# Nanobody design against ribosomal processing cysteine protease Prp

The target is ribosomal processing cysteine protease Prp, from Eubacteriales.

Target sequence: MIEVSVQKDSISVIGHAGYAPPGQDIVCSAVTTHVQALAASIDNLTDDTPDYTIAPGVFILKIKDLSEKSRTLVDSFFIGICGIVDAYSDYVRIV

Starting nanobody, numbered sequentially along the chain: EVQLVESGGGLVQAGGSLRLSCVASGITVEDSFLAWYRQPPGNERDWVATIVRKITHYADSVKGRFTVSRDNAKNTLYLQMNSLEPEDTATYYCWDFYEDIWGQGTLVTVSS

Here is the predicted structure of the unmutated complex.
Amino acid sequence: MIEVSVQKDSISVIGHAGYAPPGQDIVCSAVTTHVQALAASIDNLTDDTPDYTIAPGVFILKIKDLSEKSRTLVDSFFIGICGIVDAYSDYVRIV
Amino acid sequence: EVQLVESGGGLVQAGGSLRLSCVASGITVEDSFLAWYRQPPGNERDWVATIVRKITHYADSVKGRFTVSRDNAKNTLYLQMNSLEPEDTATYYCWDFYEDIWGQGTLVTVSS
Repeated sequence: MIEVSVQKDSISVIGHAGYAPPGQDIVCSAVTTHVQALAASIDNLTDDTPDYTIAPGVFILKIKDLSEKSRTLVDSFFIGICGIVDAYSDYVRIV
Repeated sequence: EVQLVESGGGLVQAGGSLRLSCVASGITVEDSFLAWYRQPPGNERDWVATIVRKITHYADSVKGRFTVSRDNAKNTLYLQMNSLEPEDTATYYCWDFYEDIWGQGTLVTVSS
């Protein structure tokens, strides 16, 4: 199960989907792509330098003092995650 | 000075309907990342629904019964609750993600 949460000053994506074995888990791959695209988009499309924690099964983004450009990218990220939750609700959920 | 003020809570019988309002100041609801949460008596806050731009997303427990909408002219977020069940009894909060601001909550009691 992957849990997506919004907390004070942060957004987190924690866990593993368990949809398929590592290397074949399309749900984990989809979530990872959205996480990496968000981080890269903030770095390349904005002047913000927010704190990230990225490790196996963990993504945490500190959202304090984000620009409007970065907030748009975070909005886009959540829209994409909601699509994955709708398709794979047994493996990814918002908490 | 972002403020969110919920209203519209009350006592309703099972199967009934209720509309909650969240009036915002200091933000524009049209451009905001907003959510509804609820806290059942003696329990933790549970996510209910999120609205970001034109996208709404709902917890499985309320999907098909609850609808989020907004009135941009009144800068107000709504939660329409239909087919209410006793387990929907809770204090309902609206929340702004980027500002991390909660309203004071409005109590909904669903009697059987």

Every structure and binding outcome here is computed by a model, and none is measured.

## Candidate 1: R53M and Y98L

What happens to affinity when R53M and Y98L are introduced into the starting binder?

Prediction: Affinity falls sharply, so the starting design remains the current lead. In the lead, Arg53 in CDR2 forms a salt bridge with target Asp75, while Tyr98 in CDR3 lies against target Arg71, Val74 and Asp75 and makes several hydrogen bonds. The candidate cannot be placed reliably on the target, perhaps because neither new side chain offers Asp75 a polar partner.

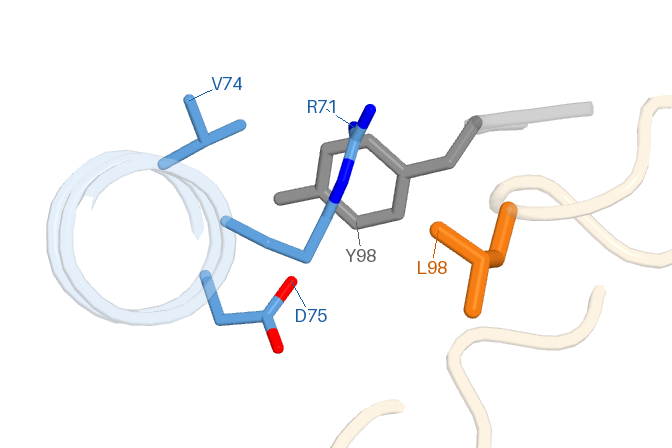
Y98L beside target Arg71, Val74 and Asp75, with the old side chain gray, the new one orange and target residues blue. Only one of the repeated predictions is pictured each time, with dashes for its possible hydrogen bonds; the description keeps to bonds found in a majority of the models.

## Candidate 2: F33I and F97W

Does the candidate with F33I and F97W lose or gain affinity relative to the current lead?

Prediction: It loses a great deal. The lead's Phe33 in CDR1 rests on target Phe78, and its Phe97 in CDR3 meets target Val6, Ile11 and Ile63. No dependable complex emerges after the replacements. Tryptophan may crowd that hydrophobic patch, or isoleucine may be a poor substitute for the ring at 33.

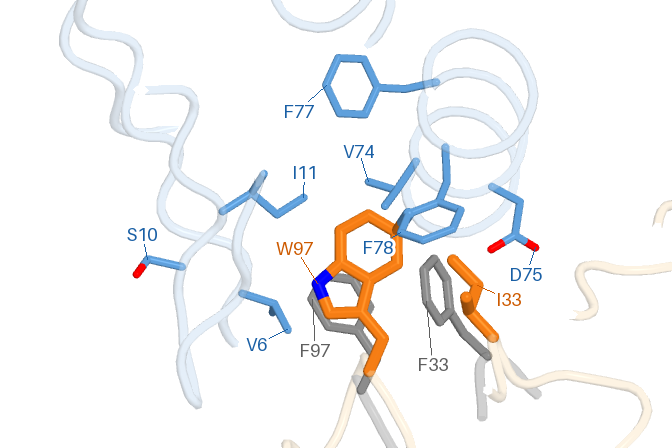
F97W and F33I amid target residues including Val6, Ile11 and Phe78.

## Candidate 3: F33I and D100R

In what direction, if any, would F33I and D100R move binding?

Prediction: Downward. The binder again gives up the ring facing target Phe78, and reverses the charge of CDR3 Asp100, which touches target Lys8. Arginine might repel that lysine, but the binding arrangement is too uncertain to show new contacts.

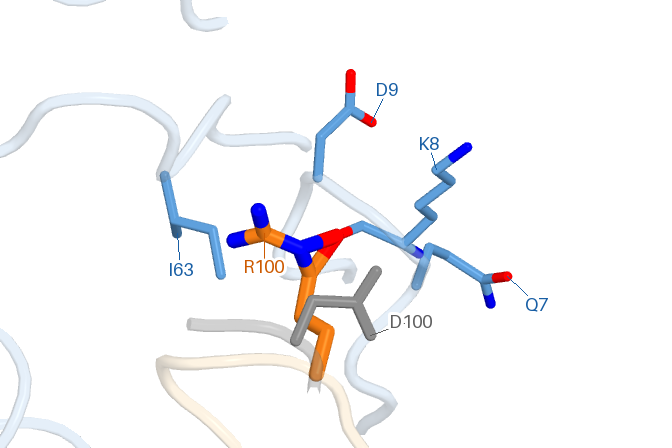
D100R with target Gln7, Lys8, Asp9 and Ile63.

## Candidate 4: F33H and F97I

Judge the candidate with F33H and F97I: does binding drop?

Prediction: No, it climbs, and this becomes the current lead. Binder His33 keeps the contact with target Phe78 and adds a hydrogen bond to Asp75, suggesting that a polar ring suits both neighbours. Binder Ile97 still meets target Val6 and Ile63, though not Ile11. Elsewhere, framework Trp47 reaches target Val95, and binder Tyr98 gains contact with target Ile63 while losing its bond to the Asp75 backbone. Either replacement could account for the gain.

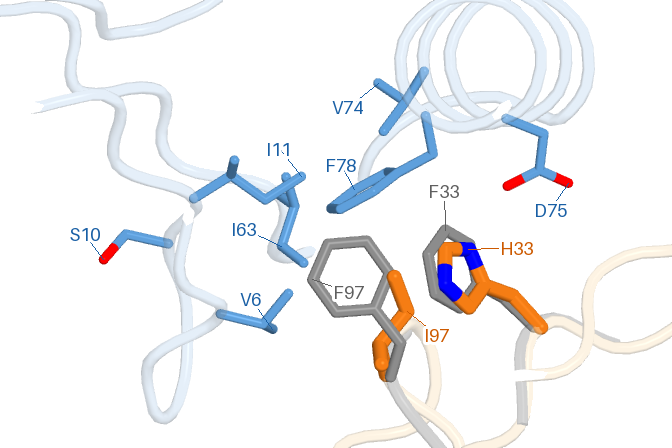
F97I and F33H amid target residues including Val6, Ile63, Asp75 and Phe78.

## Candidate 5: H33I and Y98W

What happens to affinity when H33I and Y98W are introduced?

Prediction: Affinity falls steeply, and the model finds no convincing placement. Isoleucine cannot make the hydrogen bond from binder His33 to target Asp75. Tryptophan keeps binder position 98 aromatic but is bulkier and lacks tyrosine's hydroxyl, so Asp75 may lose both partners.

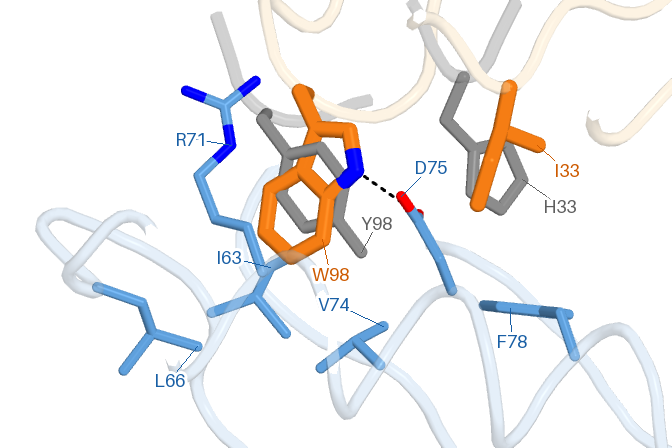
Y98W and H33I near target Arg71, Val74, Asp75 and Phe78.

## Candidate 6: V52I and H57Q

Does the binder lose or gain affinity with V52I and H57Q?

Prediction: It gains affinity, and both CDR2 replacements carry forward. Binder Ile52 retains valine's contacts with target Asp75 and Ile79 and extends to Phe78. Binder Gln57, like histidine, touches target Cys82 and Ile94 and hydrogen-bonds to Asp86, but trades contact with Val85 for a bond to the Cys82 backbone. Fuller packing, the added bond or both may help.

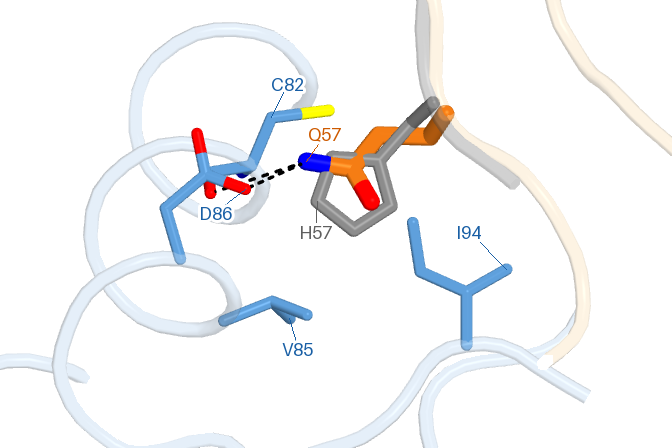
H57Q with target Cys82, Val85, Asp86 and Ile94.

## Candidate 7: I55V and D100S

In what direction, if any, would I55V and D100S move binding?

Prediction: Upward, making this the current lead. In CDR2, binder Val55 touches target Ile79 and Cys82 just as isoleucine does. Binder Asp100 contacts target Lys8 and pairs with Lys64; Ser100 instead hydrogen-bonds to target Asp9 and makes a backbone hydrogen bond with Lys8. A small, neutral residue may suit this loop of mixed charges. The gain comes despite binder Glu99 losing its salt bridge to target Arg71, and binder Ile52 leaving target Phe78.

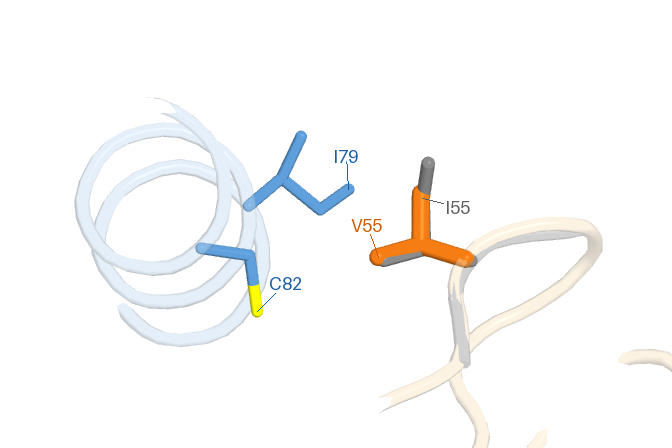
I55V with target Ile79 and Cys82.

## Candidate 8: I52L and Q57A

Judge the candidate with I52L and Q57A: does binding drop?

Prediction: Yes, it drops. Binder Leu52 keeps the contacts with target Asp75 and Ile79, but Ala57 only grazes target Cys82 and Ile94. The loss of glutamine's hydrogen bonds to Cys82 and Asp86 seems the likelier cause.

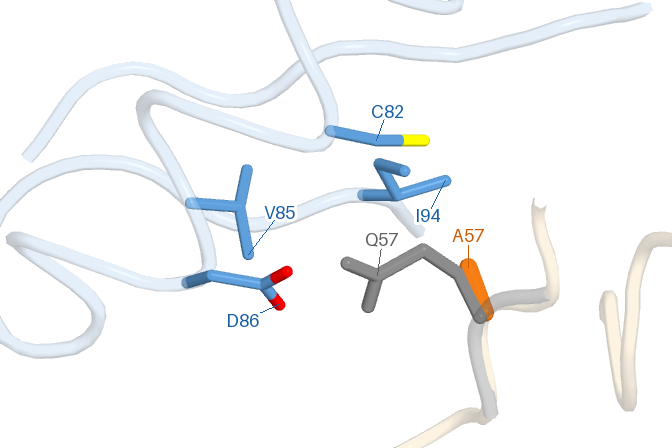
Q57A with target Cys82, Val85, Asp86 and Ile94.

## Candidate 9: Q57L and S100L

What happens to affinity when Q57L and S100L enter the binder?

Prediction: Affinity falls. Binder Leu57 lies against target Cys82, Val85 and Ile94, and binder Leu100 against target Asp9 and Lys64. The lead's hydrogen bonds at both positions disappear, and hydrophobic contact apparently fails to compensate beside target Asp86 and Asp9.

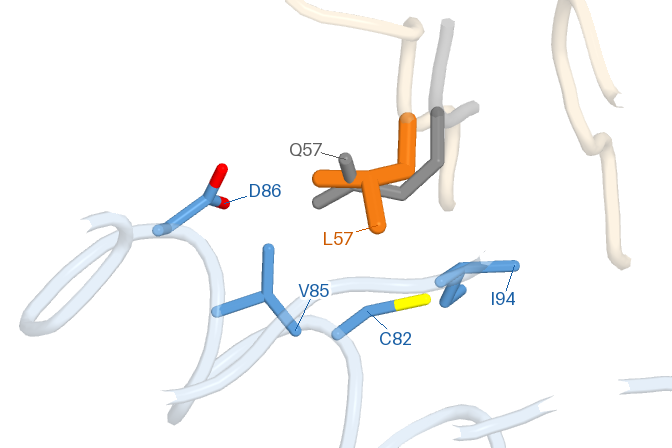
Q57L with target Cys82, Val85, Asp86 and Ile94.

## Candidate 10: H33F and S100D

Does the candidate with H33F and S100D lose or gain affinity?

Prediction: It loses heavily. Binder Phe33 still meets target Phe78 but lacks histidine's bond to Asp75. Binder Asp100 merely brushes target Lys8, without serine's bonds to Lys8 and Asp9. These losses probably outweigh a new hydrogen bond from binder Tyr37 to the target's Val6 backbone.

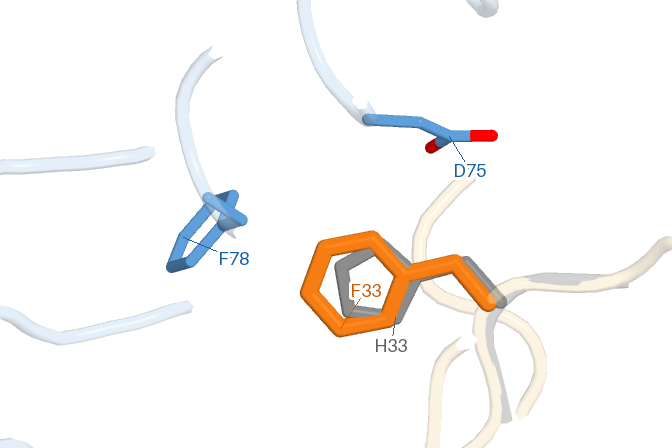
H33F with target Asp75 and Phe78.

## Candidate 11: H33T and I52F

Which way, if at all, would H33T and I52F move binding?

Prediction: Far downward. Binder Thr33 preserves the hydrogen bond to target Asp75 but loses Phe78, which binder Phe52 now touches along with Asp75 and Ile79. The binder shifts, possibly to accommodate that larger ring: its Val55 leaves target Ile79 and Cys82, and its Gln57 loses the Cys82 backbone bond. Target Asp86 gains a salt bridge with binder Lys63 but also sits near the like charge of binder Asp60.

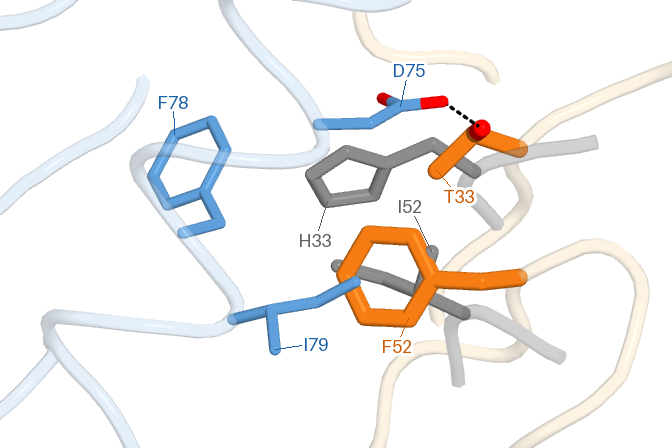
I52F and H33T with target Asp75, Phe78 and Ile79.

## Candidate 12: H33N and Y98D

Judge the candidate with H33N and Y98D: does binding drop?

Prediction: Yes, sharply, leaving no trustworthy bound structure. Asparagine removes the binder's ring beside target Phe78. Aspartate lacks the surface that binder Tyr98 presents to target Ile63, Arg71 and Val74, and may repel Asp75.

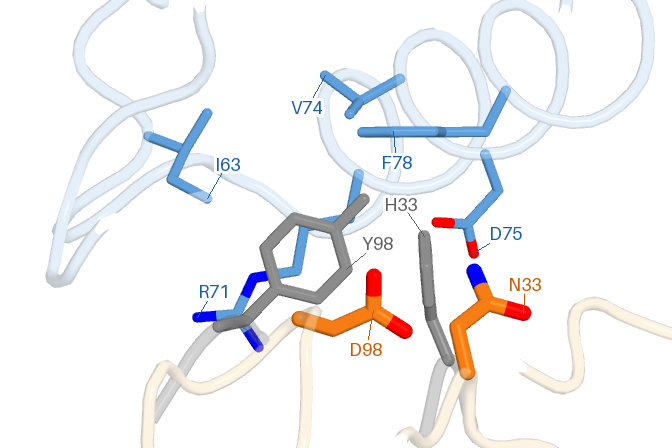
Y98D and H33N overlaid on the current lead's pose, near target Arg71, Asp75 and Phe78.

## Candidate 13: H33F and V55I

What happens to affinity when H33F and V55I are introduced?

Prediction: Affinity falls. Binder Phe33 touches target Asp75 and Phe78 without histidine's hydrogen bond, while binder Ile55 keeps target Ile79 and Cys82. Binder Gln57 also loses its bond to the Cys82 backbone. The missing bonds plausibly explain the decline.

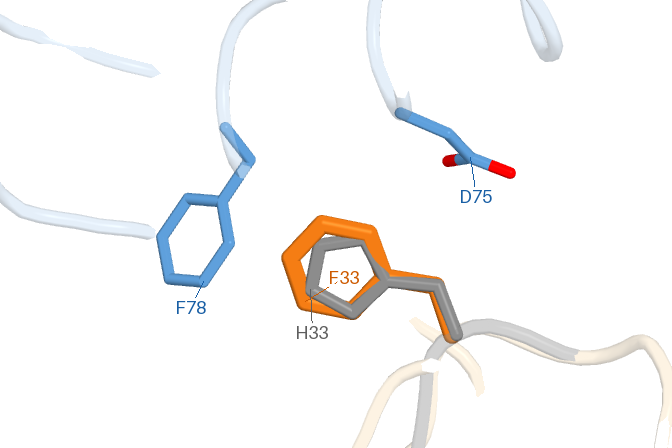
H33F beside target Asp75 and Phe78.

## Candidate 14: H33N and Y98R

Does the binder lose or gain affinity with H33N and Y98R?

Prediction: It loses a great deal. Arginine could in principle pair with target Asp75, but the model settles on no reliable complex. The rings of binder His33 and Tyr98, which both pack against the target helix and bond to Asp75, may supply a shape that polarity alone cannot.

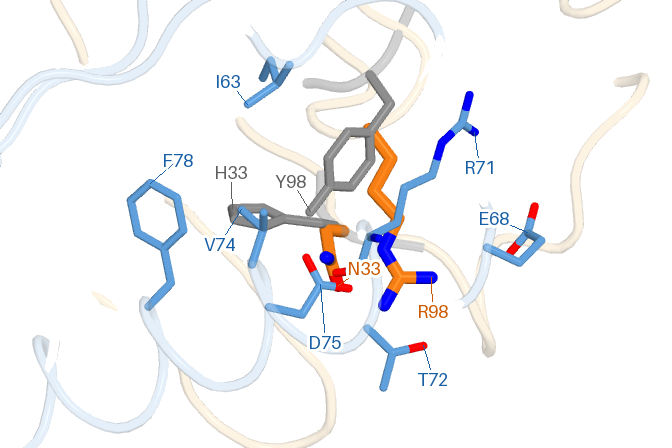
Y98R and H33N overlaid on the current lead's pose, near target Glu68, Arg71, Asp75 and Phe78.

## Candidate 15: I52M and S100D

In what direction, if any, would I52M and S100D move binding?

Prediction: Steeply downward. Binder Met52 keeps isoleucine's contacts with target Asp75 and Ile79, while binder Asp100 exchanges serine's hydrogen bonds for a salt bridge to target Lys64. Binder His33 and Val55 lose packing against target Asp75 and Ile79, respectively, and binder Gln57 loses its Cys82 backbone bond. The salt bridge seems unable to offset this loosening.

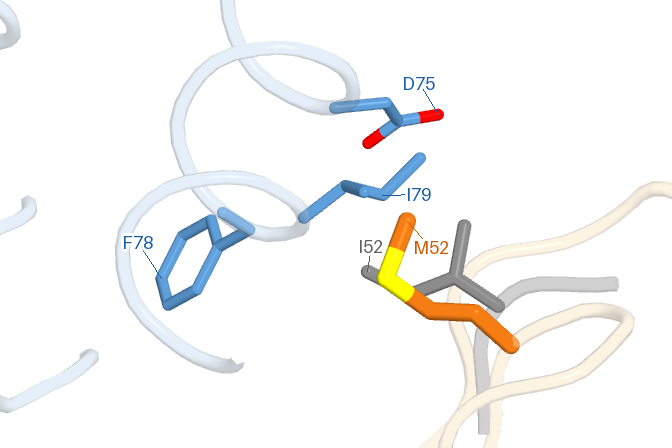
I52M with target Asp75, Phe78 and Ile79.

## Candidate 16: I52T and V55I

Judge the candidate with I52T and V55I: does binding drop?

Prediction: Yes, by a wide margin. Smaller and more polar than isoleucine, binder Thr52 loses target Asp75 and scarcely reaches Ile79. Binder Ile55 retains target Ile79 and Cys82, so weaker packing at 52 is the likelier cause, although it is not tested alone.

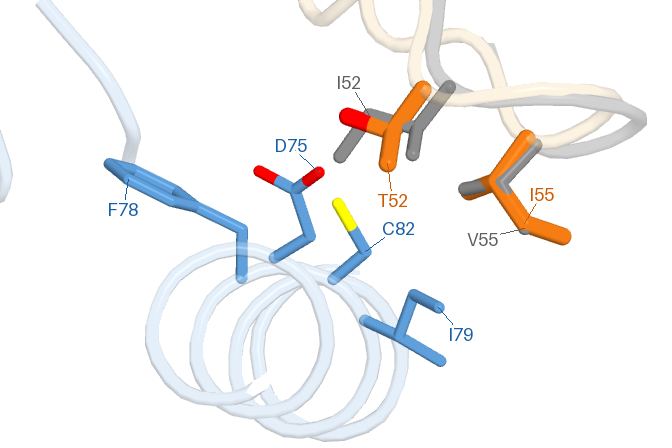
V55I and I52T with target Asp75, Phe78, Ile79 and Cys82.

## The resulting design

Candidate 7 is the best overall and is predicted to bind far better than the starting nanobody. It carries F33H, V52I, I55V, H57Q, F97I and D100S.

Final sequence: EVQLVESGGGLVQAGGSLRLSCVASGITVEDSHLAWYRQPPGNERDWVATIIRKVTQYADSVKGRFTVSRDNAKNTLYLQMNSLEPEDTATYYCWDIYESIWGQGTLVTVSS

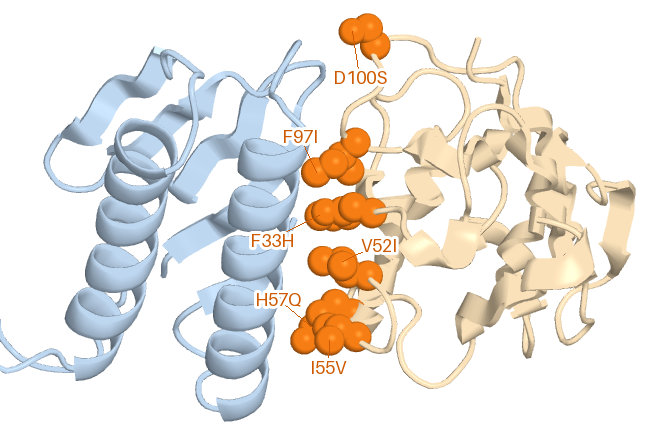
The whole final complex, with the target pale blue, the binder pale orange and side chains that differ from the start as orange spheres.

## What this target wants from a binder

Because the replacements come in pairs, preferences at single positions are inferences. Around target Asp75, the predictions favor rings that both pack and hydrogen-bond: histidine at binder position 33 and tyrosine at 98. Along the helical surface at target Ile79 and Cys82, they favor branched hydrophobic residues, isoleucine at 52 and valine at 55, with glutamine at 57 bonding to the Cys82 backbone and Asp86.

In CDR3, they favor a compact hydrophobic isoleucine at 97 against target Val6 and Ile63, and a small polar serine at 100 beside target Lys8 and Asp9. Binder Trp47 and Trp95 add packing but are never varied.

The predictions argue against replacing Tyr98, giving up either the ring or the polarity at 33, placing aromatic, polar or long flexible residues at 52, and trading the hydrogen bonds at 57 or 100 for hydrophobic contact or charge.